# Designing a minibinder for an actinomycete PqqD family protein

The target is a PqqD family protein of the HPr-rel-A system, from Actinomycetes.

Target sequence: MTLRPRAQVTMTRADDGMVVLDERTGRYWQLNHSAAYMLERLVDGDTVDQVAEHVAASAGVDTADVRSDVDAFIGRLRHAGLIAE

Starting binder: MRRPEVFIFEREEDAKRKRRELKSQGISNVLFRIRRNGRIVFVVIALPPAPEDDPIRYLGEYELEQ

In silico complex, binder last:
């Protein structure tokens, strides 16, 4: 599954993360550095497993734990209305 | 958490000046170019430090004049 931001959603890098803006509602969210990386990789076409492996290797932690975090992050994006189905 | 501040400009020069001011104060910021009613509006958002423990944080809603 390829993750896609909704059409009115804009993403911009900040010094320590990213800001995501929904132009339809005027609402905006701040992503920390790890979240920004995960979102950019998923939008670029990496699978959840690939992202989890990359993050886990970088952080020196278990891939399964990171996989759970990535899944939860995607769920939060979906509930915020930031991604297309 | 300190509330983010939103600054809205009709001219890009003014938005860029605000960004330089914020940068000189050590305040992280972003610029969005938003199309509204056939015009481009420049929205500068002064940001609090990103939370290490929370991957995504709702910051608020900017308000555009009617």
């Amino acid at each position: 599954m390829t993750l896609r931001p909704r059409a009115q959603v804009t993403m911009t890098r900040a010094d320590d993360g990213m800001v995501v803006l929904d132009e339809r509602t005027g609402r905006y969210w701040q992503l920390n550095h790890s979240a920004a990386y995960m979102l950019e990789r998923l939008v670029d076409g990496d699978t959840v497993d690939q992202v989890a492996e990359h993050v886990a290797a970088s952080a020196g932690v278990d891939t399964a734990d990171v996989r759970s975090d990535v899944d939860a992050f995607i769920g939060r994006l979906r509930h915020a209305g930031l991604i297309a189905e | 958490m300190r509330r983010p501040e939103v600054f809205i400009f009709e001219r890009e020069e003014d938005a860029k000046r605000k960004r330089r001011e914020l940068k000189s104060q050590g305040i992280s910021n972003v610029l969005f170019r938003i199309r509204r009613n056939g015009r481009i509006v420049f929205v500068v958002i002064a940001l609090p430090p990103a939370p290490e423990d929370d991957p995504i944080r709702y910051l608020g809603e900017y308000e555009l004049e009617q």

Every structure and outcome here is a computer prediction, with no experiment to confirm it.

## Design 1: P4L and E61W

Do the binder replacements P4L and E61W strengthen binding? No, predicted binding stays about the same. Loop position 4 loses its contact with target Y28, while strand position 61 keeps target R27 but gives up G26. The starting binder remains the template, the best design so far, on which the next replacements are made.

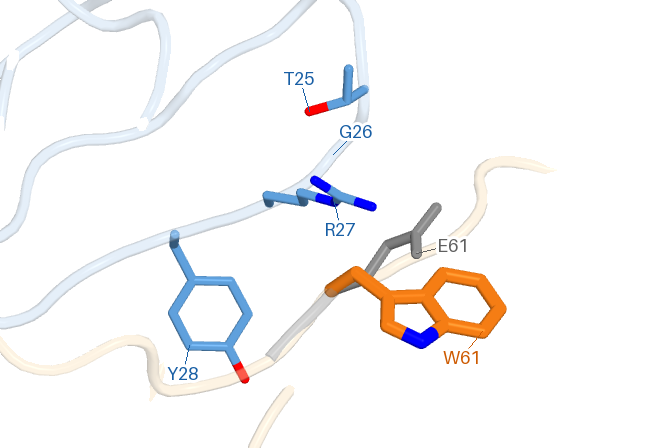
E61W near target G26, R27 and Y28, with the old side chain gray, the new one orange and target residues blue. Here and below, any dashes link polar atoms that lie close in one sampled model; a bond that most other predictions lack is treated as absent in the text.

## Design 2: L31S and L59M

Would L31S and L59M tighten the binder's grip? Yes, the predicted grip is stronger. Strand position 31 only grazes target T12, before and after. Binder L59 lay against target Y28, W29 and Q30, whereas M59 packs against W29, L31 and R76 and forms a backbone hydrogen bond to R76.

The binder's last strand appears to slide along the target: Y62 now pairs with target Y28, and L64 takes over the pairing with G26. Flexible, nonpolar methionine may suit its new surroundings, though neither replacement is tested alone. This design becomes the template.

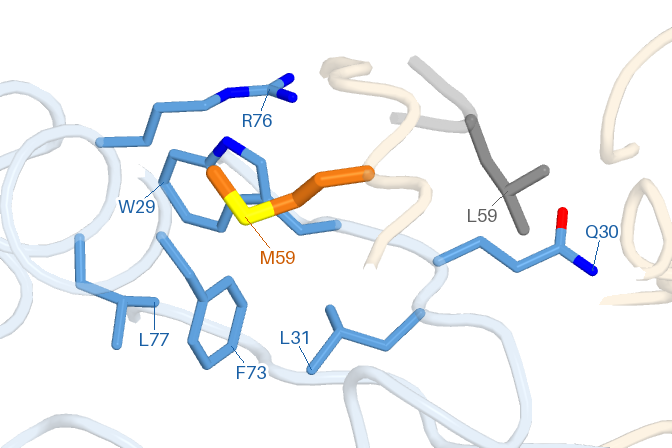
L59M near target W29, L31 and R76, with the old binder overlaid on the new pose.

## Design 3: Y62V

Can Y62V be regarded as beneficial for engaging the target? No, it is predicted to be inconsequential. Valine still packs against target Y28, although this strand position's backbone hydrogen bond moves from Y28 to G26. A smaller nonpolar side chain seems adequate here. The template is unchanged.

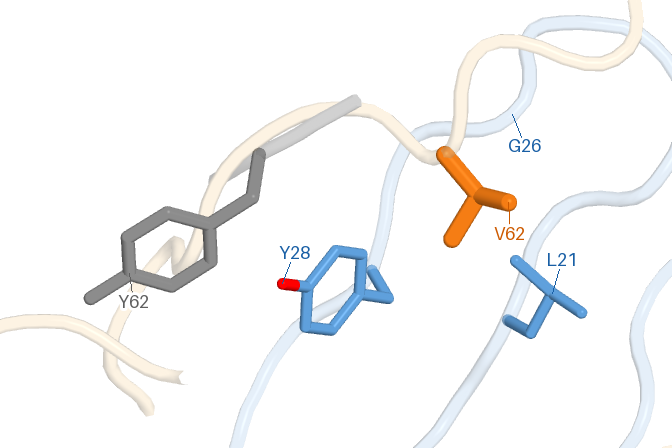
Y62V near target L21, G26 and Y28, with the old binder overlaid on the new pose.

## Design 4: Y62Q and E63D

Do Y62Q and E63D strengthen binding? No, predicted binding gets much weaker. Like valine, Q62 touches target Y28 and pairs with G26. D63 loses glutamate's faint contact with target G26, R27 and Y28, and binder V6 leaves Y28. Polar glutamine may cover that aromatic ring poorly, but either replacement could be responsible.

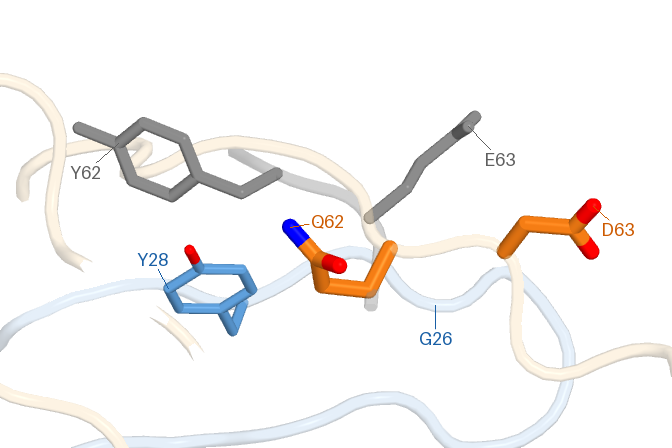
Y62Q and E63D near target G26 and Y28, with the old binder overlaid on the new pose.

## Design 5: L47I and I56L

Would L47I and I56L, both in a long binder loop, improve the grip? No, they weaken it in the model. Position 47 keeps target V19 but loses Q30. Position 56 leaves target M38 and D69 for W29, L31, R76 and L77, much of the surface that binder M59 covers in the template. The salt bridge from binder E61 to target R27 also breaks.

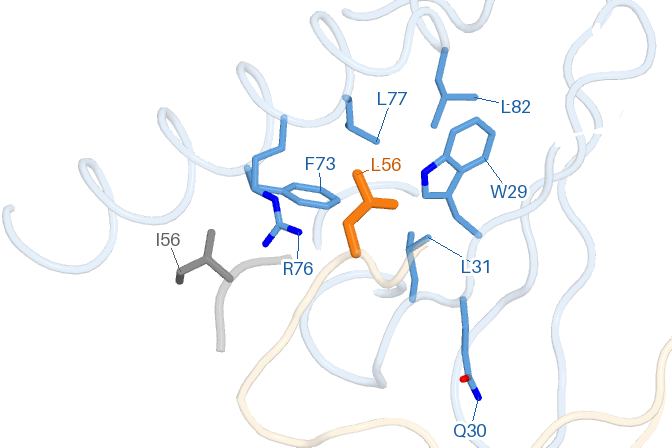
I56L near target W29, L31, R76 and L77, with the old binder overlaid on the new pose.

## Design 6: P48R and L64I

Can P48R and L64I be considered beneficial? No, the pair is predicted to be detrimental. R48 keeps a backbone hydrogen bond to target Q30 but lacks proline's packing there. Near the binder's tail, L64 covered target L21, G26 and Y28 and paired with the G26 backbone; I64 only touches T25 and G26. Binder P4 and Y62 also stop packing against target Y28, so uncovering that ring may contribute.

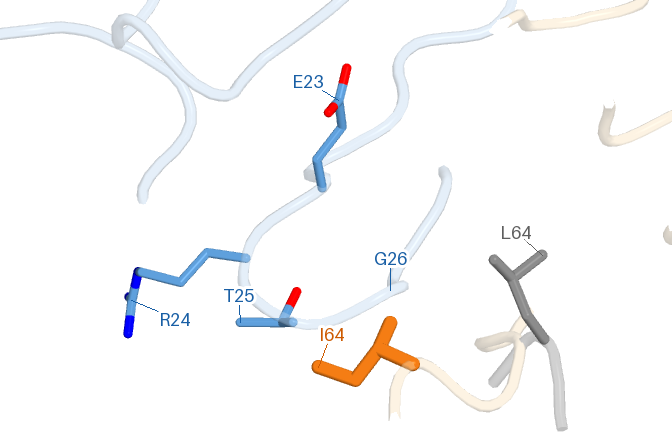
L64I near target T25 and G26, with the old binder overlaid on the new pose.

## Design 7: S28L and I56V

Do S28L and I56V make binding stronger? No, computed binding is about the same. Loop residue L28 still touches target D15 but lacks serine's hydrogen bond. The shorter V56 leaves target M38 and D69 and only brushes R76, to which binder R57 gains a backbone hydrogen bond. The lost contacts may be minor or offset by that gain. The template stays.

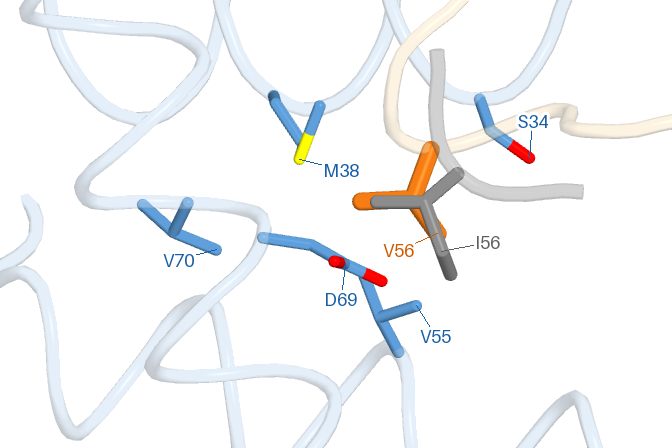
I56V near target M38, V55 and D69.

## Design 8: A50L

Would A50L strengthen the binder's hold? No, the predicted hold is far weaker. This loop alanine rested on target N32, and leucine also reaches Q30 and L31. Elsewhere, binder S28 stops packing against target D15, and binder Y62 against target Y28. Despite touching more, the larger side chain may crowd the loop and disturb the wider fit.

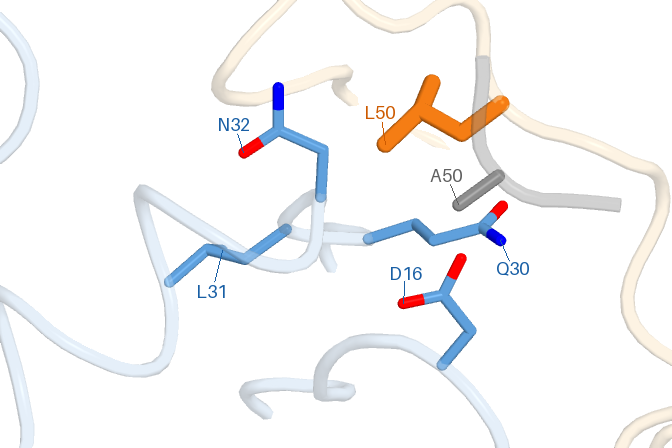
A50L near target Q30, L31 and N32.

## Design 9: P4F

Is P4F beneficial for target engagement? No, it is modelled as detrimental. Proline packed against target Y28, while phenylalanine finds no stable partner. An aromatic ring offers plenty of surface, but here the loop apparently does not present it to the target.

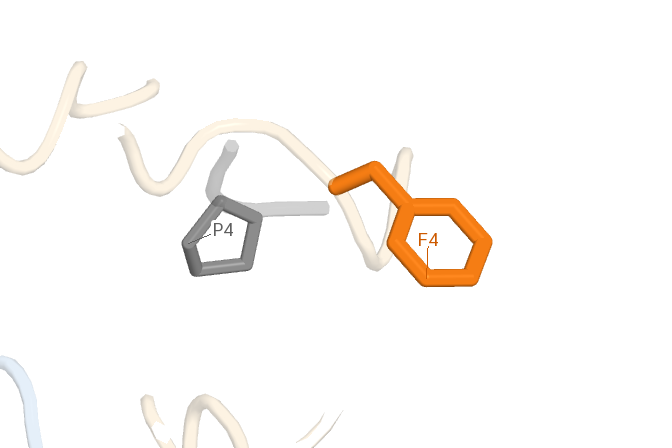
P4F, with the old binder overlaid on the new pose and no target residue close enough to draw.

## Design 10: P4I

Does P4I strengthen binding? No, predicted binding gets weaker. Isoleucine keeps the contact with target Y28, although binder Y62 stops packing there. Proline's rigidity may help, but P4L was tolerated alongside E61W, and the contacts offer no single explanation for this position.

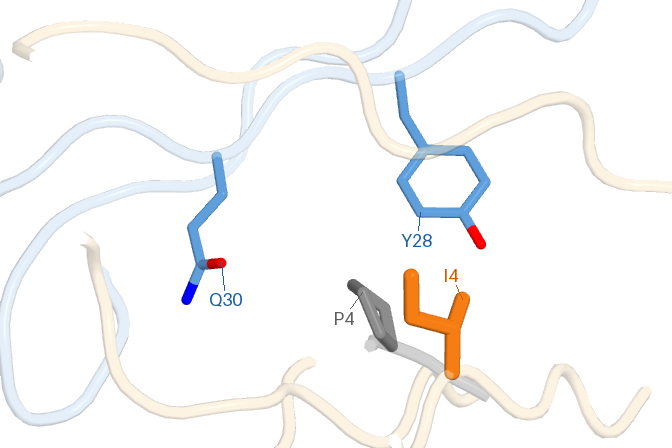
P4I near target Y28 and Q30.

## Design 11: L47I

Would L47I alone improve the grip? No, it weakens the predicted grip. As in design 5, isoleucine keeps target V19 and loses Q30. It branches closer to the backbone than leucine does, which probably makes it less able to span both residues.

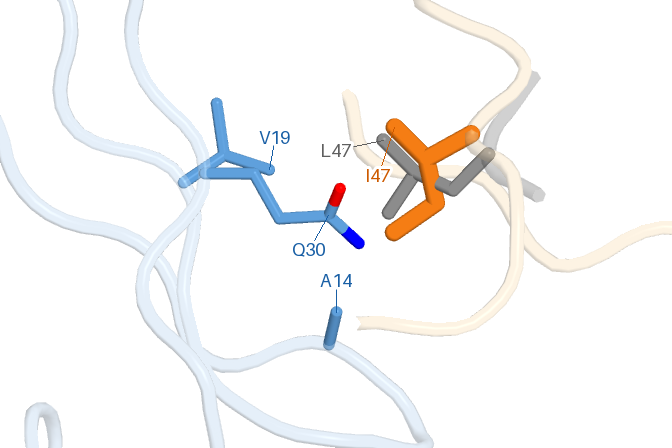
L47I near target A14, V19 and Q30.

## Design 12: K16E

Can K16E be regarded as beneficial? Yes, it is predicted to help. This position lies in the binder's helix, and neither side chain makes steady contact with the target. Binder R57 gains a backbone hydrogen bond to target R76, but so it did in design 7, with no net benefit. The charge reversal may act indirectly; the contacts leave the gain unexplained. This design becomes the template.

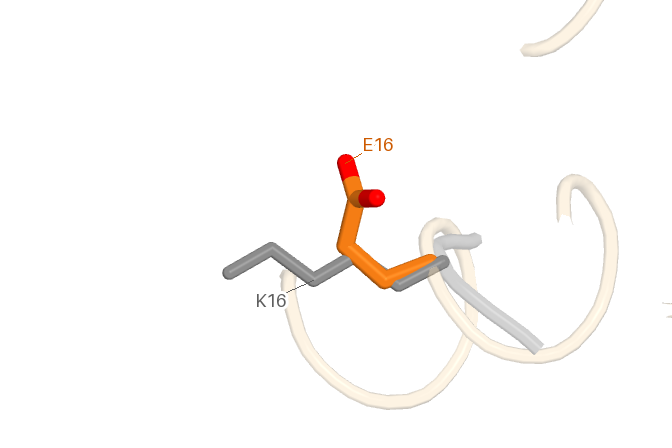
K16E, with no target residue close enough to draw.

## Design 13: Y58R

Does Y58R strengthen binding? No, modelled binding becomes much weaker. The loop tyrosine packed against target Q30 and N32 and paired with the N32 backbone. Arginine instead lies on target W29, close to the positive R27. The binder shifts, and its M59 loses target R76 and L77. Lost anchoring and repulsion between like charges are both plausible causes.

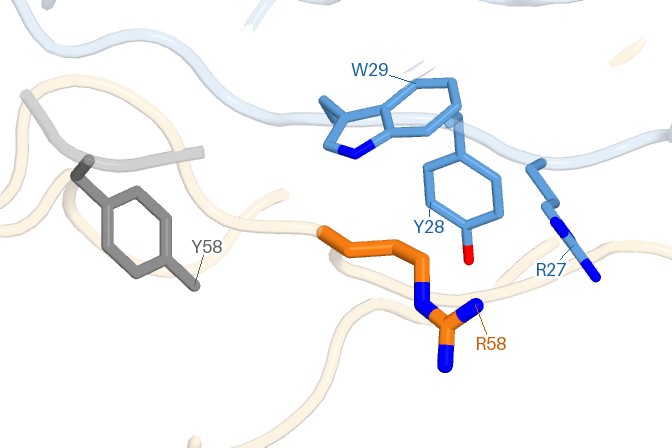
Y58R near target R27, Y28 and W29, with the old binder overlaid on the new pose.

## Design 14: L47F

Would L47F tighten the grip? No, the predicted grip weakens greatly. Phenylalanine keeps target V19 but trades Q30 for A14. The binder repositions, parting its P4 from target Y28 and its S28 from target D15. The rigid ring seems a poor match for the space that leucine fills.

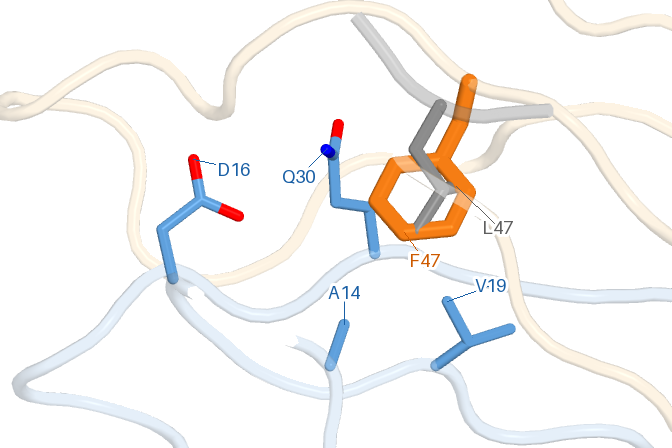
L47F near target A14, V19 and Q30.

## Design 15: R35K and Y62F

Can R35K and Y62F be counted as beneficial? No, together they are predicted to be detrimental. Strand position 35 loses its faint contact with target E23. F62 packs against target L21 and Y28, with its backbone bond moved from Y28 to G26. The binder shifts, and its Y58 leaves target Q30. Both replacements are chemically mild, and neither can be singled out.

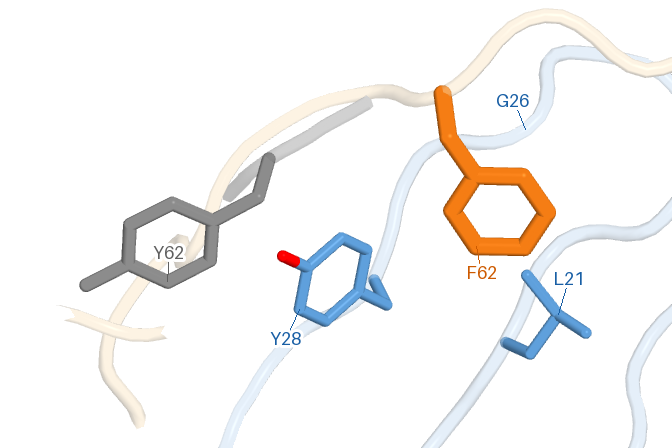
Y62F near target L21, G26 and Y28, with the old binder overlaid on the new pose.

## Design 16: R3E and R57G

Do R3E and R57G strengthen binding? Yes, predicted binding is stronger. Loop position 3 has no steady target contact either way. Binder R57 packed against target S34, A35, M38 and F73 and formed a salt bridge with D69. Glycine gives these up, keeps the backbone hydrogen bond to target R76 and adds one to S34.

Binder M59 now reaches target F73, and binder E52 gains a backbone hydrogen bond to target N32. Glycine may let the loop settle against the target's helices, though R3E could also contribute. This design becomes the template.

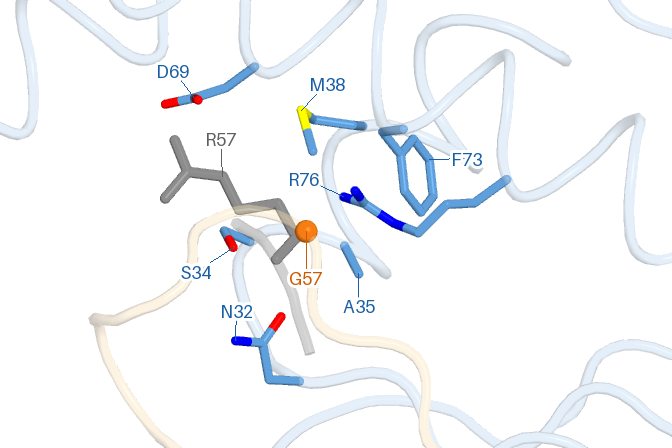
R57G near target S34, D69, F73 and R76.

## Design 17: L47A and Y58Q

Would L47A and Y58Q improve the binder's hold? No, the computed hold is far weaker. Alanine loses target V19 and only grazes Q30. Q58 keeps the backbone hydrogen bonds to target N32 but not tyrosine's packing against it. Those bonds apparently cannot compensate for the lost side-chain contacts, although each replacement's share is unknown.

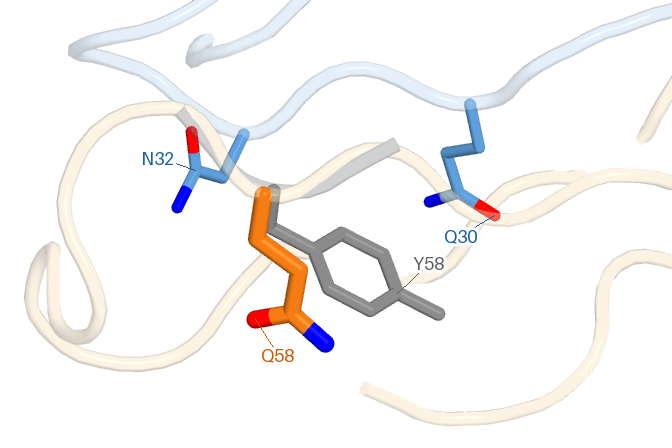
Y58Q near target Q30 and N32.

## Design 18: F32I and I56W

Are F32I and I56W beneficial for engagement? No, they are predicted to be highly detrimental. Strand position 32 keeps target T10, T12 and L21 but loses V19. Position 56 leaves target M38, V55 and D69 for F73 and R76. The binder moves, breaking its G57 bonds to target S34 and R76 and its Y58 pairing with target N32. Tryptophan's bulk, the smaller side chain at 32, or both may be responsible.

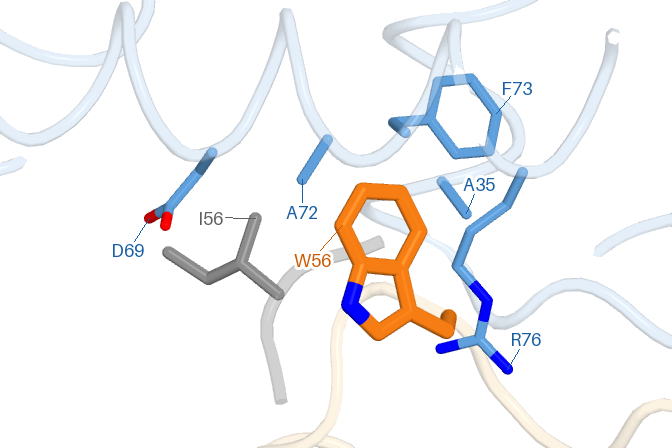
I56W near target D69, F73 and R76, with the old binder overlaid on the new pose.

## Design 19: L47T

Does L47T strengthen binding? No, binding is expected to weaken. Threonine only brushes target A14, V19 and Q30, and binder A50 and E52 lose backbone hydrogen bonds to target D16 and N32, respectively. Like every other replacement tried here, it fails to pack against both V19 and Q30, which suggests that leucine's shape matters.

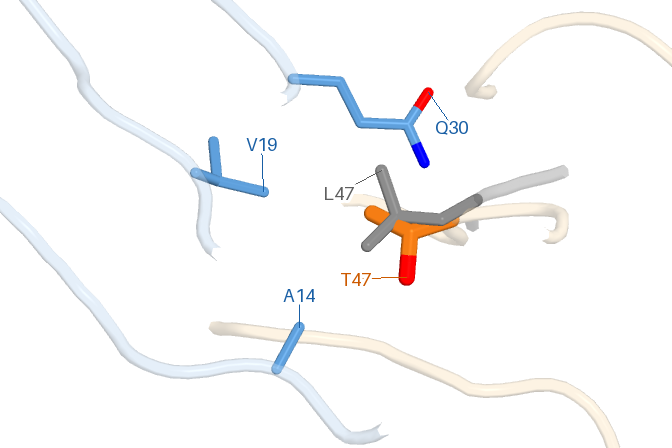
L47T near target A14, V19 and Q30.

## What the predictions favor

The best design overall is design 16, which carries R3E, K16E, L31S, R57G and L59M. It is predicted to bind far better than the starting binder, with a confidently modelled interface.

Final binder: MREPEVFIFEREEDAERKRRELKSQGISNVSFRIRRNGRIVFVVIALPPAPEDDPIGYMGEYELEQ

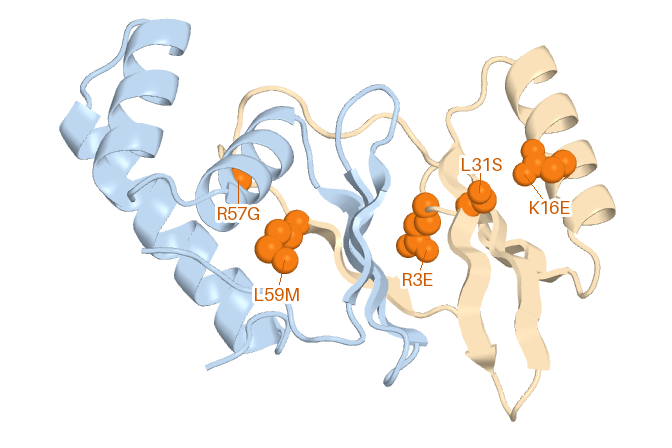
The whole final complex, with the target pale blue, the binder pale orange and side chains that differ from the start as orange spheres.

The predictions favor a binder whose G60, Y62 and L64 pair backbone to backbone with target Q30, Y28 and G26. Binder P4, V6, I45, Y62 and L64 surround target Y28, with valine also tolerated at 62. Nonpolar V30 and aromatic F32 cover the target surface around T12 and V19, while acidic E61 meets target R27.

In and beside the long loop, the models favor leucine at 47 to span target V19 and Q30, a small alanine at 50, and tyrosine at 58 against target N32. Methionine at 59 fits among target W29, L31, F73, R76 and L77, with glycine at 57 bonding to target S34 and R76, though both arrived with a second replacement. Away from the interface, glutamate is preferred to lysine at binder position 16.

The predictions argue against reshaping binder L47, enlarging A50, putting arginine at 58, or exchanging P4 for phenylalanine or isoleucine. At these positions, close fit appears to matter more than added bulk.